# Designing a minibinder against a collagen-like protein from Clostridium sporogenes

Let's begin with the surface that the binder covers. It is a patch made mostly of loops, with a little beta strand, on our target, a collagen-like protein from Clostridium sporogenes.

Here is the target: MICIPTCGRCTCPCGVTGPTGPQGITGPTGPQGVTGPTGPQGITGPTGPLVTANNARITNAAIQTVDTGDPVSLSTNNVINGTAISHTPGTPFIILEPDQTYYASYEAASNLGNAGQGSVILQFNLNGSLVGGTQSEFSNLQSLNLPASSRFSLSSAAVFNTPGGAPSVLTLSNASGHPITVEGANVNIIKLE

And here is the starting design, a helical minibinder of 63 residues: QEEDYIRLMREMLKSYKRLRDKNASNSPAIEEIREDFAEVFRALARRNGLDEEAEALLRELLQ

Backbone model:
């Protein structure tokens, strides 16, 4: 028994408690601004987390053919800061820490590949399911009669939570219903909280 | 319409095998990728209930 059979069907975000900031900066020594008769238990009041300390830009400048339901491959880790976002170049899978909040955006140029007519649809999937609101679409209908090689810039973004207990996988996926061509995929991710 | 998480697990396993085969004797880097993927596989399987195919995919990753 399984929840969402079709790729990109899940609109359910993870309902998670707010994230704990990573240990990116050594906390201050001693109570920094709190001094009183009842001192805090041990060293307290770390420096506030650097909200944007974990971020990434992950791209693929090349042209690729992506079957429907399949994720876009990403060849280059242009930026990876921190450990909350990881990616192995050449794979489409971006690994995100559990119980965190992320902002992610994508941009890519796409065309219909061999279809010639119809829609080009990209979306973010988290753990195989659609991140609601991240579908971006262009339709080349007969009335537009654009050349088959026409390229459409598609983009979207979302803030979302990752479920607890284990890492999540973020992908940029083709939801067009047919193969498409993708060029210049550009994914940005910032951990919030 | 196959379960979305099973499809994701298959794609991850396929990608791991390509990386492993292209990078013979890259044990530390490939092992790190395998460990990361295994943690995700366990999470996906647990969240969606145990499934015979999901267990087989995890077993294949870990071999």
């Amino acid at each position: 028994m399984i929840c969402i059979p079709t790729c990109g069907r899940c609109t359910c975000p993870c309902g998670v408690t707010g994230p704990t900031g990573p240990q990116g900066i050594t906390g201050p020594t001693g109570p920094q601004g709190v001094t009183g008769p009842t001192g805090p238990q041990g060293i307290t009041g770390p420096t506030g987390p650097l909200v944007t300390a974990n971020n990434a830009r992950i791209t693929n400048a090349a042209i690729q053919t992506v079957d429907t339901g399949d994720p876009v491959s990403l060849s280059t880790n242009n930026v990876i800061n921190g450990t909350a976002i990881s990616h192995t170049p050449g794979t489409p899978f971006i690994i995100l820490e559990p119980d965190q909040t992320y902002y992610a955006s994508y941009e890519a140029a796409s065309n219909l590949g061999n279809a010639g007519q119809g829609s080009v649809i990209l979306q973010f999937n988290l753990n195989g399911s659609l991140v609601g609101g991240t579908q971006s679409e262009f339709s080349n209908l007969q009335s537009l009669n654009l050349p088959a090689s026409s390229r459409f810039s598609l983009s979207s973004a979302a803030v979302f939570n990752t479920p607890g207990g284990a890492p999540s996988v973020l992908t940029l996926s083709n939801a067009s219903g047919h193969p498409i061509t993708v060029e210049g995929a550009n994914v940005n991710i910032i951990k919030l909280e | 319409q196959e379960e979305d998480y099973i499809r994701l697990m298959r794609e991850m396993l396929k990608s791991y095998k390509r990386l492993r085969d292209k990078n013979a004797s890259n044990s530390p880097a490939i092992e790190e990728i395998r460990e990361d993927f295994a943690e995700v596989f366990r999470a996906l399987a647990r969240r969606n209930g145990l499934d015979e195919e999901a267990e087989a995919l995890l077993r294949e990753l870990l071999q």

The binder lays its first two helices across this patch, which includes the target's Asp70, Phe93, Asn127 and Val169. Every structure and every effect on binding that I describe is a computer prediction, not a measurement. Each round edits the best design so far, which I call the baseline.

Round 1. We start with Asp4Gly, and the predicted effect is positive. The aspartate, early in helix 1, rests against the target's Gly128, which the new glycine only grazes. Perhaps a carboxylate is awkward so close to the target's backbone, and removing it eases the fit. Gly4 joins the baseline.

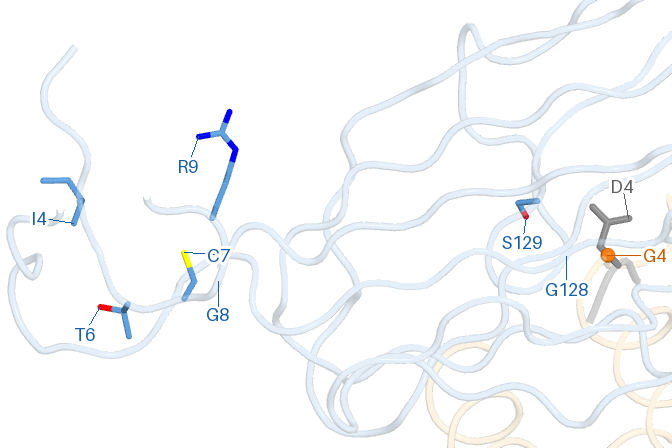
Asp4Gly near the target's Gly128 and Ser129, with the old side chain in gray, the new residue in orange and target residues in blue. Only one of the repeated predictions is pictured each time, with dashes for its possible hydrogen bonds; the description keeps to bonds found in a majority of the models.

Round 2. For Leu8Lys/Arg46Met, the predicted effect is strongly negative. Leu8, in helix 1, nestles against the target's Phe93, Asn127, Gly128 and Val169, while Arg46, in helix 2, only skims its Gly165 and Ala166. The variant cannot be placed reliably. I suspect the charge introduced among hydrophobic side chains, but the edits are not separated, and both are dropped.

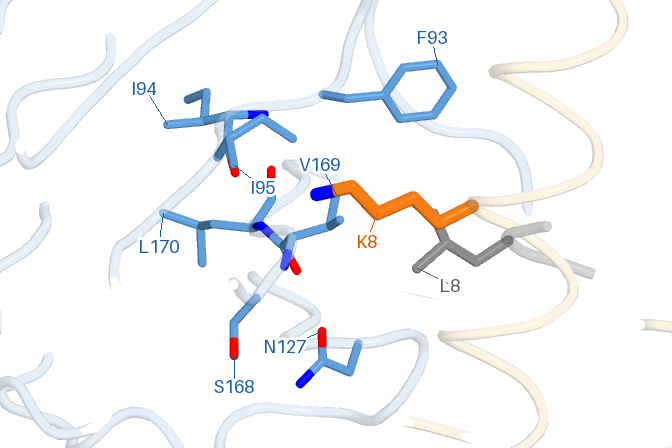
Leu8Lys, overlaid on the baseline pose, with the target's Phe93, Asn127 and Val169.

Round 3. Leu8Met/Leu44Met has a large negative predicted effect. It replaces both Leu8 and a helix 2 leucine that leans on the target's Asn127, and no convincing complex emerges. Methionine is still hydrophobic, so shape may matter at one or both positions. The leucines stay.

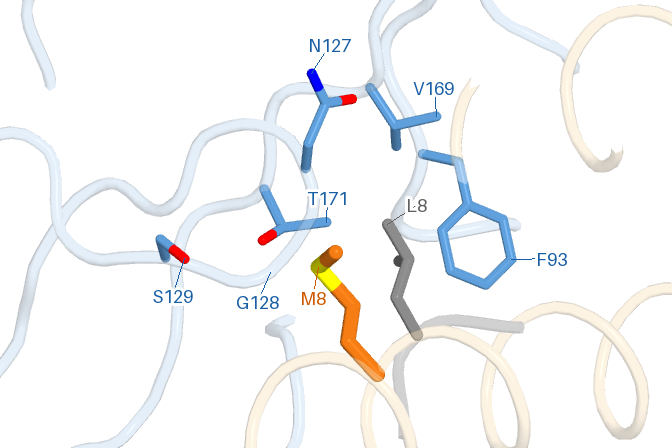
Leu8Met, overlaid on the baseline pose, with the target's Phe93, Asn127, Gly128 and Val169.

Round 4. Next is Tyr5Arg, whose predicted effect is neutral. Either side chain at this helix 1 position just brushes the target's Asn127 and Gly128. The binder's Arg47 loses its contacts with the target's Pro163 and Ala166, at no evident net cost. We keep tyrosine.

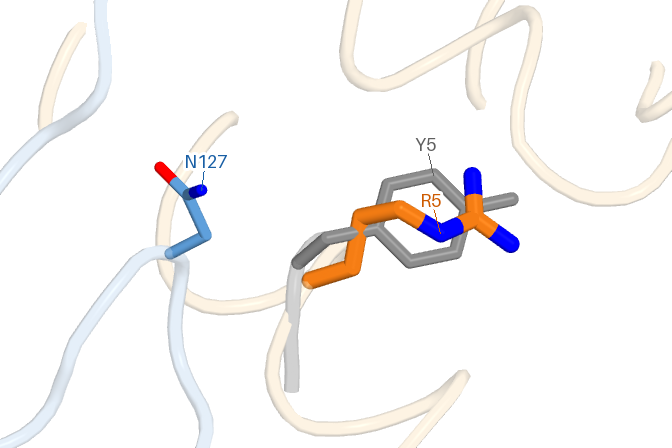
Tyr5Arg beside the target's Asn127.

Round 5. With Ser15Pro, the predicted effect is sharply negative. The serine lies against the target's Phe93, whereas the proline variant finds no dependable binding position. Proline lacks the backbone hydrogen that a helix uses for bonding, so it probably distorts helix 1. The baseline stands.

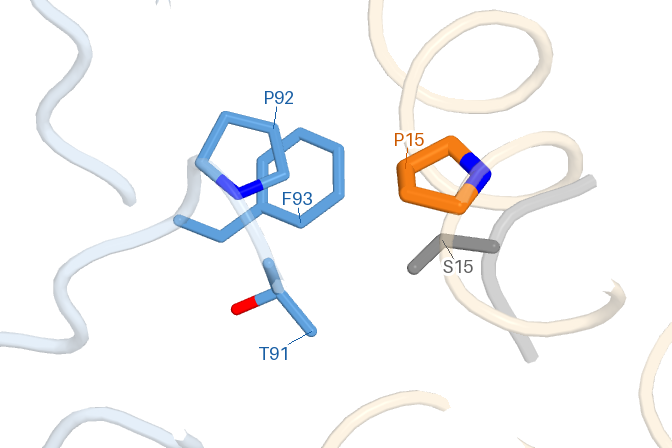
Ser15Pro with the target's Thr91, Pro92 and Phe93.

Round 6. The predicted effect of Leu19Lys is strongly negative. This helix 1 leucine lightly touches the target's Thr88 and Thr91, while lysine hydrogen-bonds to the backbone of its Pro89. Those contacts don't explain the loss, though leucine may help hold the binder's own helices together. Leu19 remains.

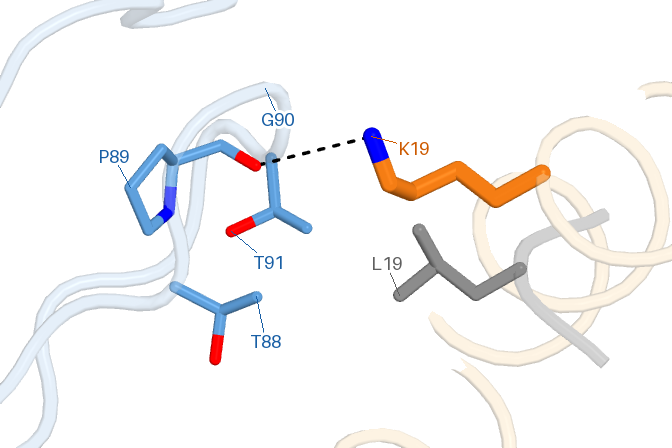
Leu19Lys beside the target's Thr88, Pro89, Gly90 and Thr91.

Round 7. In helix 2, Leu44Phe gives a positive predicted effect. Both side chains sit against the target's Asn127, and the binder's Arg47 loses its hydrogen bond to the backbone of the target's Ala166. The larger ring may fill the space better, although the contacts offer no clear reason. We carry Phe44 forward.

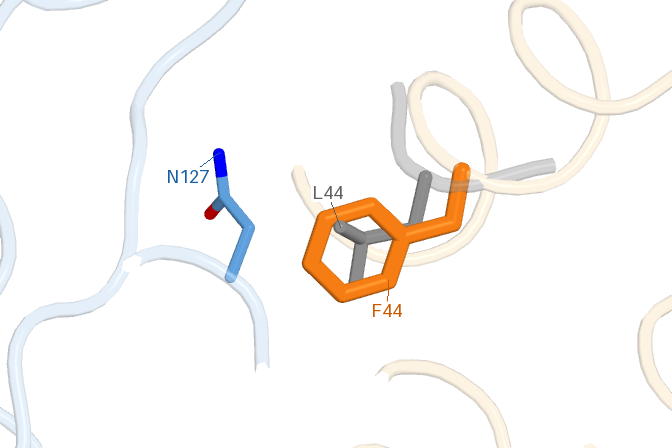
Leu44Phe beside the target's Asn127.

Round 8. Now take Met12Ser/Arg47Glu, where the predicted effect is negative by a wide margin. Met12, in helix 1, covers the target's Phe93 and Val169. Arg47, in helix 2, lies along the target's Pro163 and hydrogen-bonds to its Gly164 backbone. The variant has no trustworthy placement. Serine offers little hydrophobic surface and glutamate cannot donate that bond, so either could be responsible. Neither is kept.

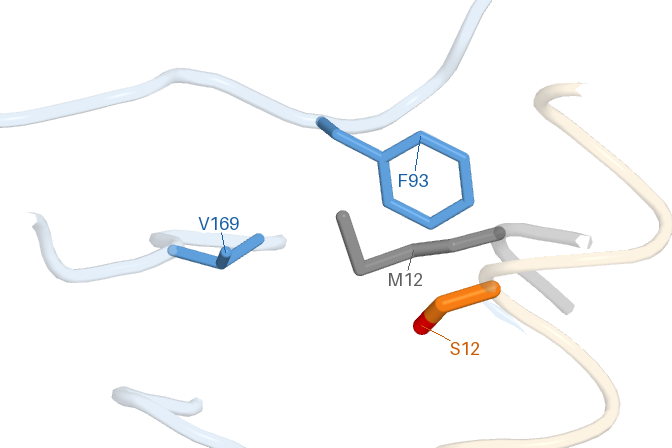
Met12Ser, overlaid on the baseline pose, with the target's Phe93 and Val169.

Round 9. For Glu11Gln/Arg18Glu, both in helix 1, the predicted effect is positive. Glu11 holds a negative charge near the target's Asp70. Glutamine keeps the contact with the target's Phe93, reaches its Pro71, and hydrogen-bonds to its Asp70 and Gly69 backbone. Position 18 makes no lasting contact either way. Relief of repulsion is the likely explanation, but the edits are tested only together, and both enter the baseline.

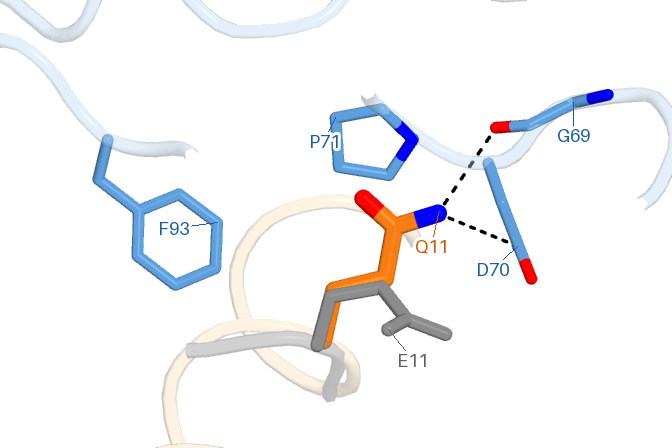
Glu11Gln with the target's Gly69, Asp70, Pro71 and Phe93.

Round 10. Gly4Gln/Tyr5His produces a strongly negative predicted effect. Both original residues graze the target's Asn127 and Gly128. Glutamine now hydrogen-bonds to its Ser129, while histidine just reaches Asn127. Helix 2 gains some contacts, but the binder's Leu8, Gln11 and Phe37 lose their packing against the target's Gly128, Pro71 and Phe93, respectively. A side chain at position 4 may hinder seating, consistent with round 1, though histidine could also contribute. We discard the pair.

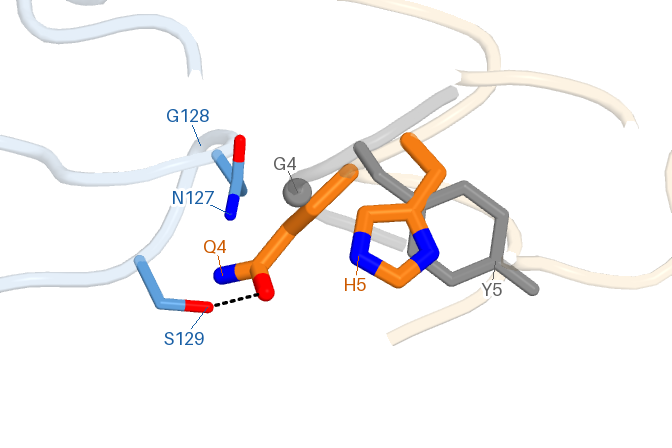
Gly4Gln/Tyr5His with the target's Asn127, Gly128 and Ser129.

Round 11. We come to Gln1Asp/Ser15Val, and the predicted effect is positive. Serine meets the target's Phe93, while valine spans both Pro92 and Phe93, plausibly a better match for those nonpolar rings. The binder's first residue, previously free, now brushes the target's Ser129. Meanwhile, the binder's Tyr5 settles against the target's Asn127 with backbone and side-chain hydrogen bonds, and Arg7 lets go of the target's Thr68 and Gly69. We cannot divide the credit, and both edits go forward.

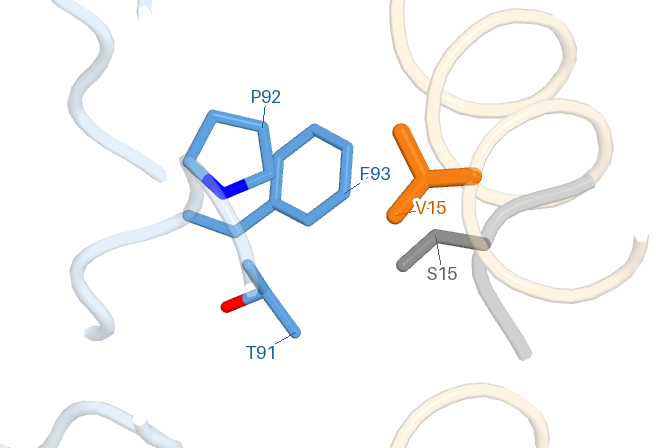
Ser15Val with the target's Thr91, Pro92 and Phe93.

Round 12. With Asp1Gly/Arg47Ser, the predicted effect is negative. Asp1 skims the target's Ser129, and Arg47 bonds to the target's Gly164 backbone while lying over Gly165 and Ala166. Neither replacement keeps a stable contact. The binder shifts, and its Tyr5 loses hold of the target's Asn127. Serine is probably too short to reach the loop, though either edit may matter. Both are set aside.

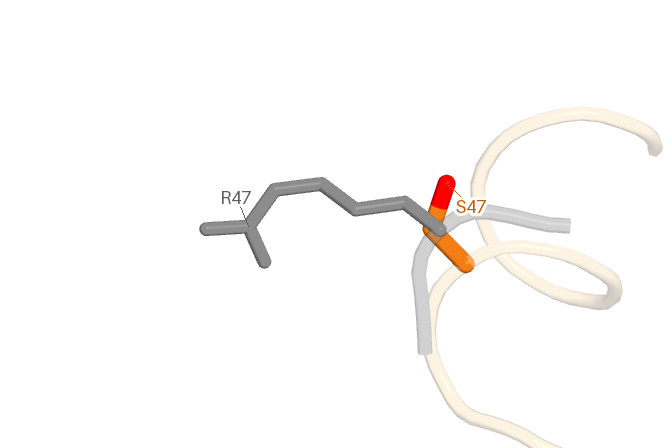
Arg47Ser, with the old binder overlaid on the new pose and no target residue near enough to draw.

Round 13. Over in helix 3, Leu57Ile has a negative predicted effect. Neither residue engages the target, yet packing rearranges elsewhere, and the binder's Tyr5 loses its hydrogen bonding to the target's Asn127. The influence is presumably indirect, passing through the binder's fold. We retain leucine.

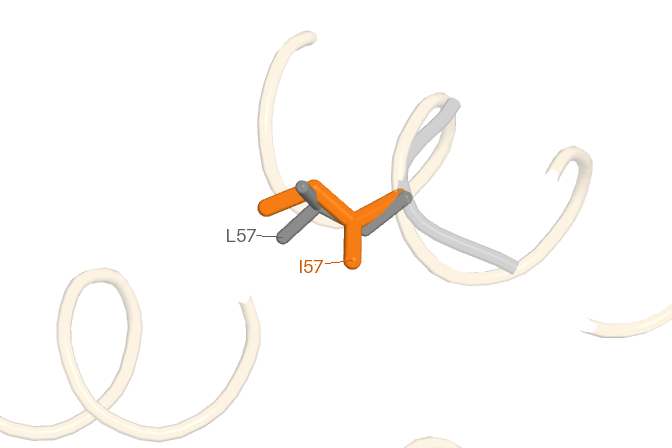
Leu57Ile, with no target residue near enough to draw.

Round 14. The predicted effect of Asn48Tyr, in helix 2, is negative. Asparagine has no regular partner on the target, and tyrosine only grazes the target's Asn127 and Pro163. The binder's Val15 gains contact with the target's Thr91, but Tyr5 loses a hydrogen bond to Asn127, which may explain the decline. The baseline is unchanged.

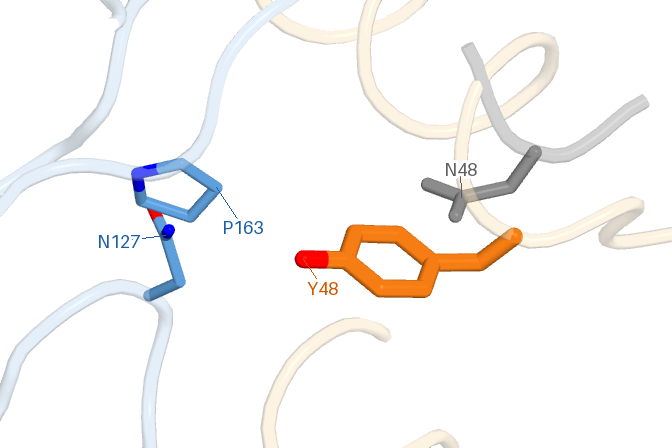
Asn48Tyr with the target's Asn127 and Pro163.

Round 15. For Tyr5Arg/Val15Phe, we get a large negative predicted effect. Phenylalanine extends valine's footprint to the target's Gly90 and Thr91, but arginine gives up tyrosine's grip on the target's Asn127. The binder's Gln11, Phe44 and Arg47 also lose contacts. Tyr5Arg is neutral in round 4, before that grip forms, so it may cost more now, or the bulky ring may unseat the binder. Neither edit stays.

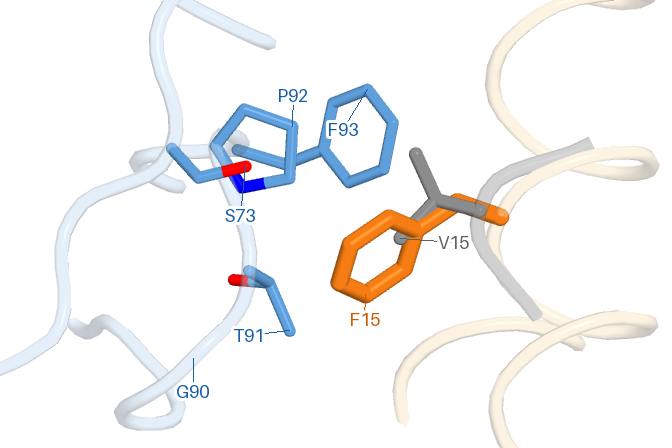
Val15Phe with the target's Gly90, Thr91, Pro92 and Phe93.

Round 16. Lys14Arg, in helix 1, has essentially no predicted effect. Both residues form a salt bridge with the target's Asp70, suggesting that either positive side chain serves. We stay with lysine.

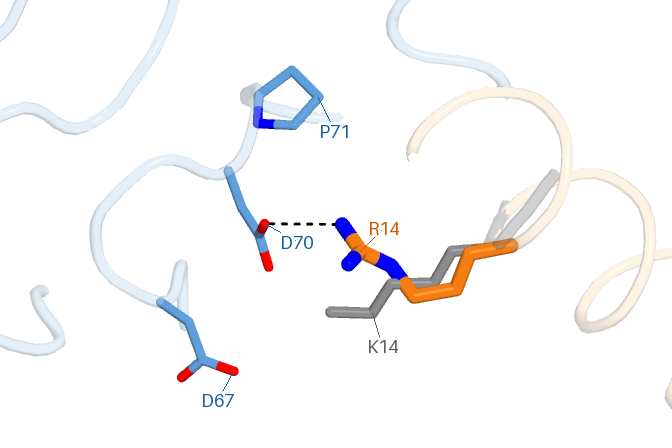
Lys14Arg with the target's Asp67, Asp70 and Pro71.

The best design overall is therefore the one from round 11, carrying Gln1Asp/Asp4Gly/Glu11Gln/Ser15Val/Arg18Glu/Leu44Phe. Its interface is modelled with confidence, and its predicted binding is far better than that of the start.

Here is its sequence: DEEGYIRLMRQMLKVYKELRDKNASNSPAIEEIREDFAEVFRAFARRNGLDEEAEALLRELLQ

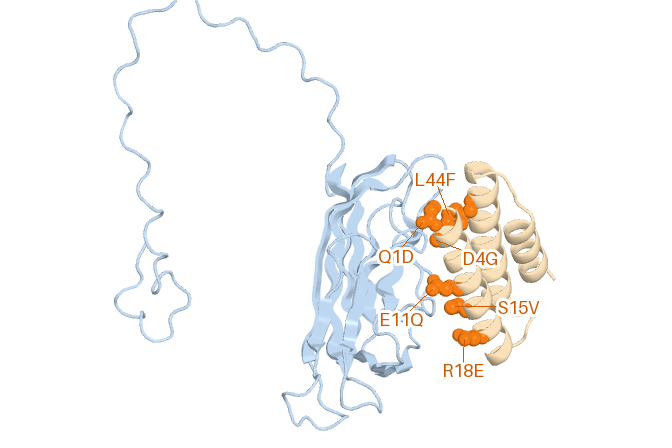
The final complex, with the target in pale blue, the binder in pale orange and the side chains that differ from the start as orange spheres.

So what does this target want? The predictions favor hydrophobic cover for its Phe93, supplied by the binder's Leu8, Met12, Val15 and Phe37. Beside the target's Asp70, they favor a neutral hydrogen-bond donor at binder position 11 and accept lysine or arginine at 14. At the target's Asn127 loop, they favor a tiny residue at binder position 4 and a hydrogen-bonding tyrosine at 5. For the target's loop from Gly164 to Ala166, they favor an aromatic ring at binder position 44 and the long reach of arginine at 47. Several of these preferences rest on paired edits and remain inferences.

On the binder, the predictions argue against proline at 15, lysine at 19, tyrosine at 48 and isoleucine at 57. More tentatively, they discourage replacing Leu8, shrinking Met12, putting a large ring at 15 or facing the target's Asp70 with an acid. They favor additions that leave the binder well seated as a whole, since a new hydrogen bond or a broader contact can still come with weaker predicted binding.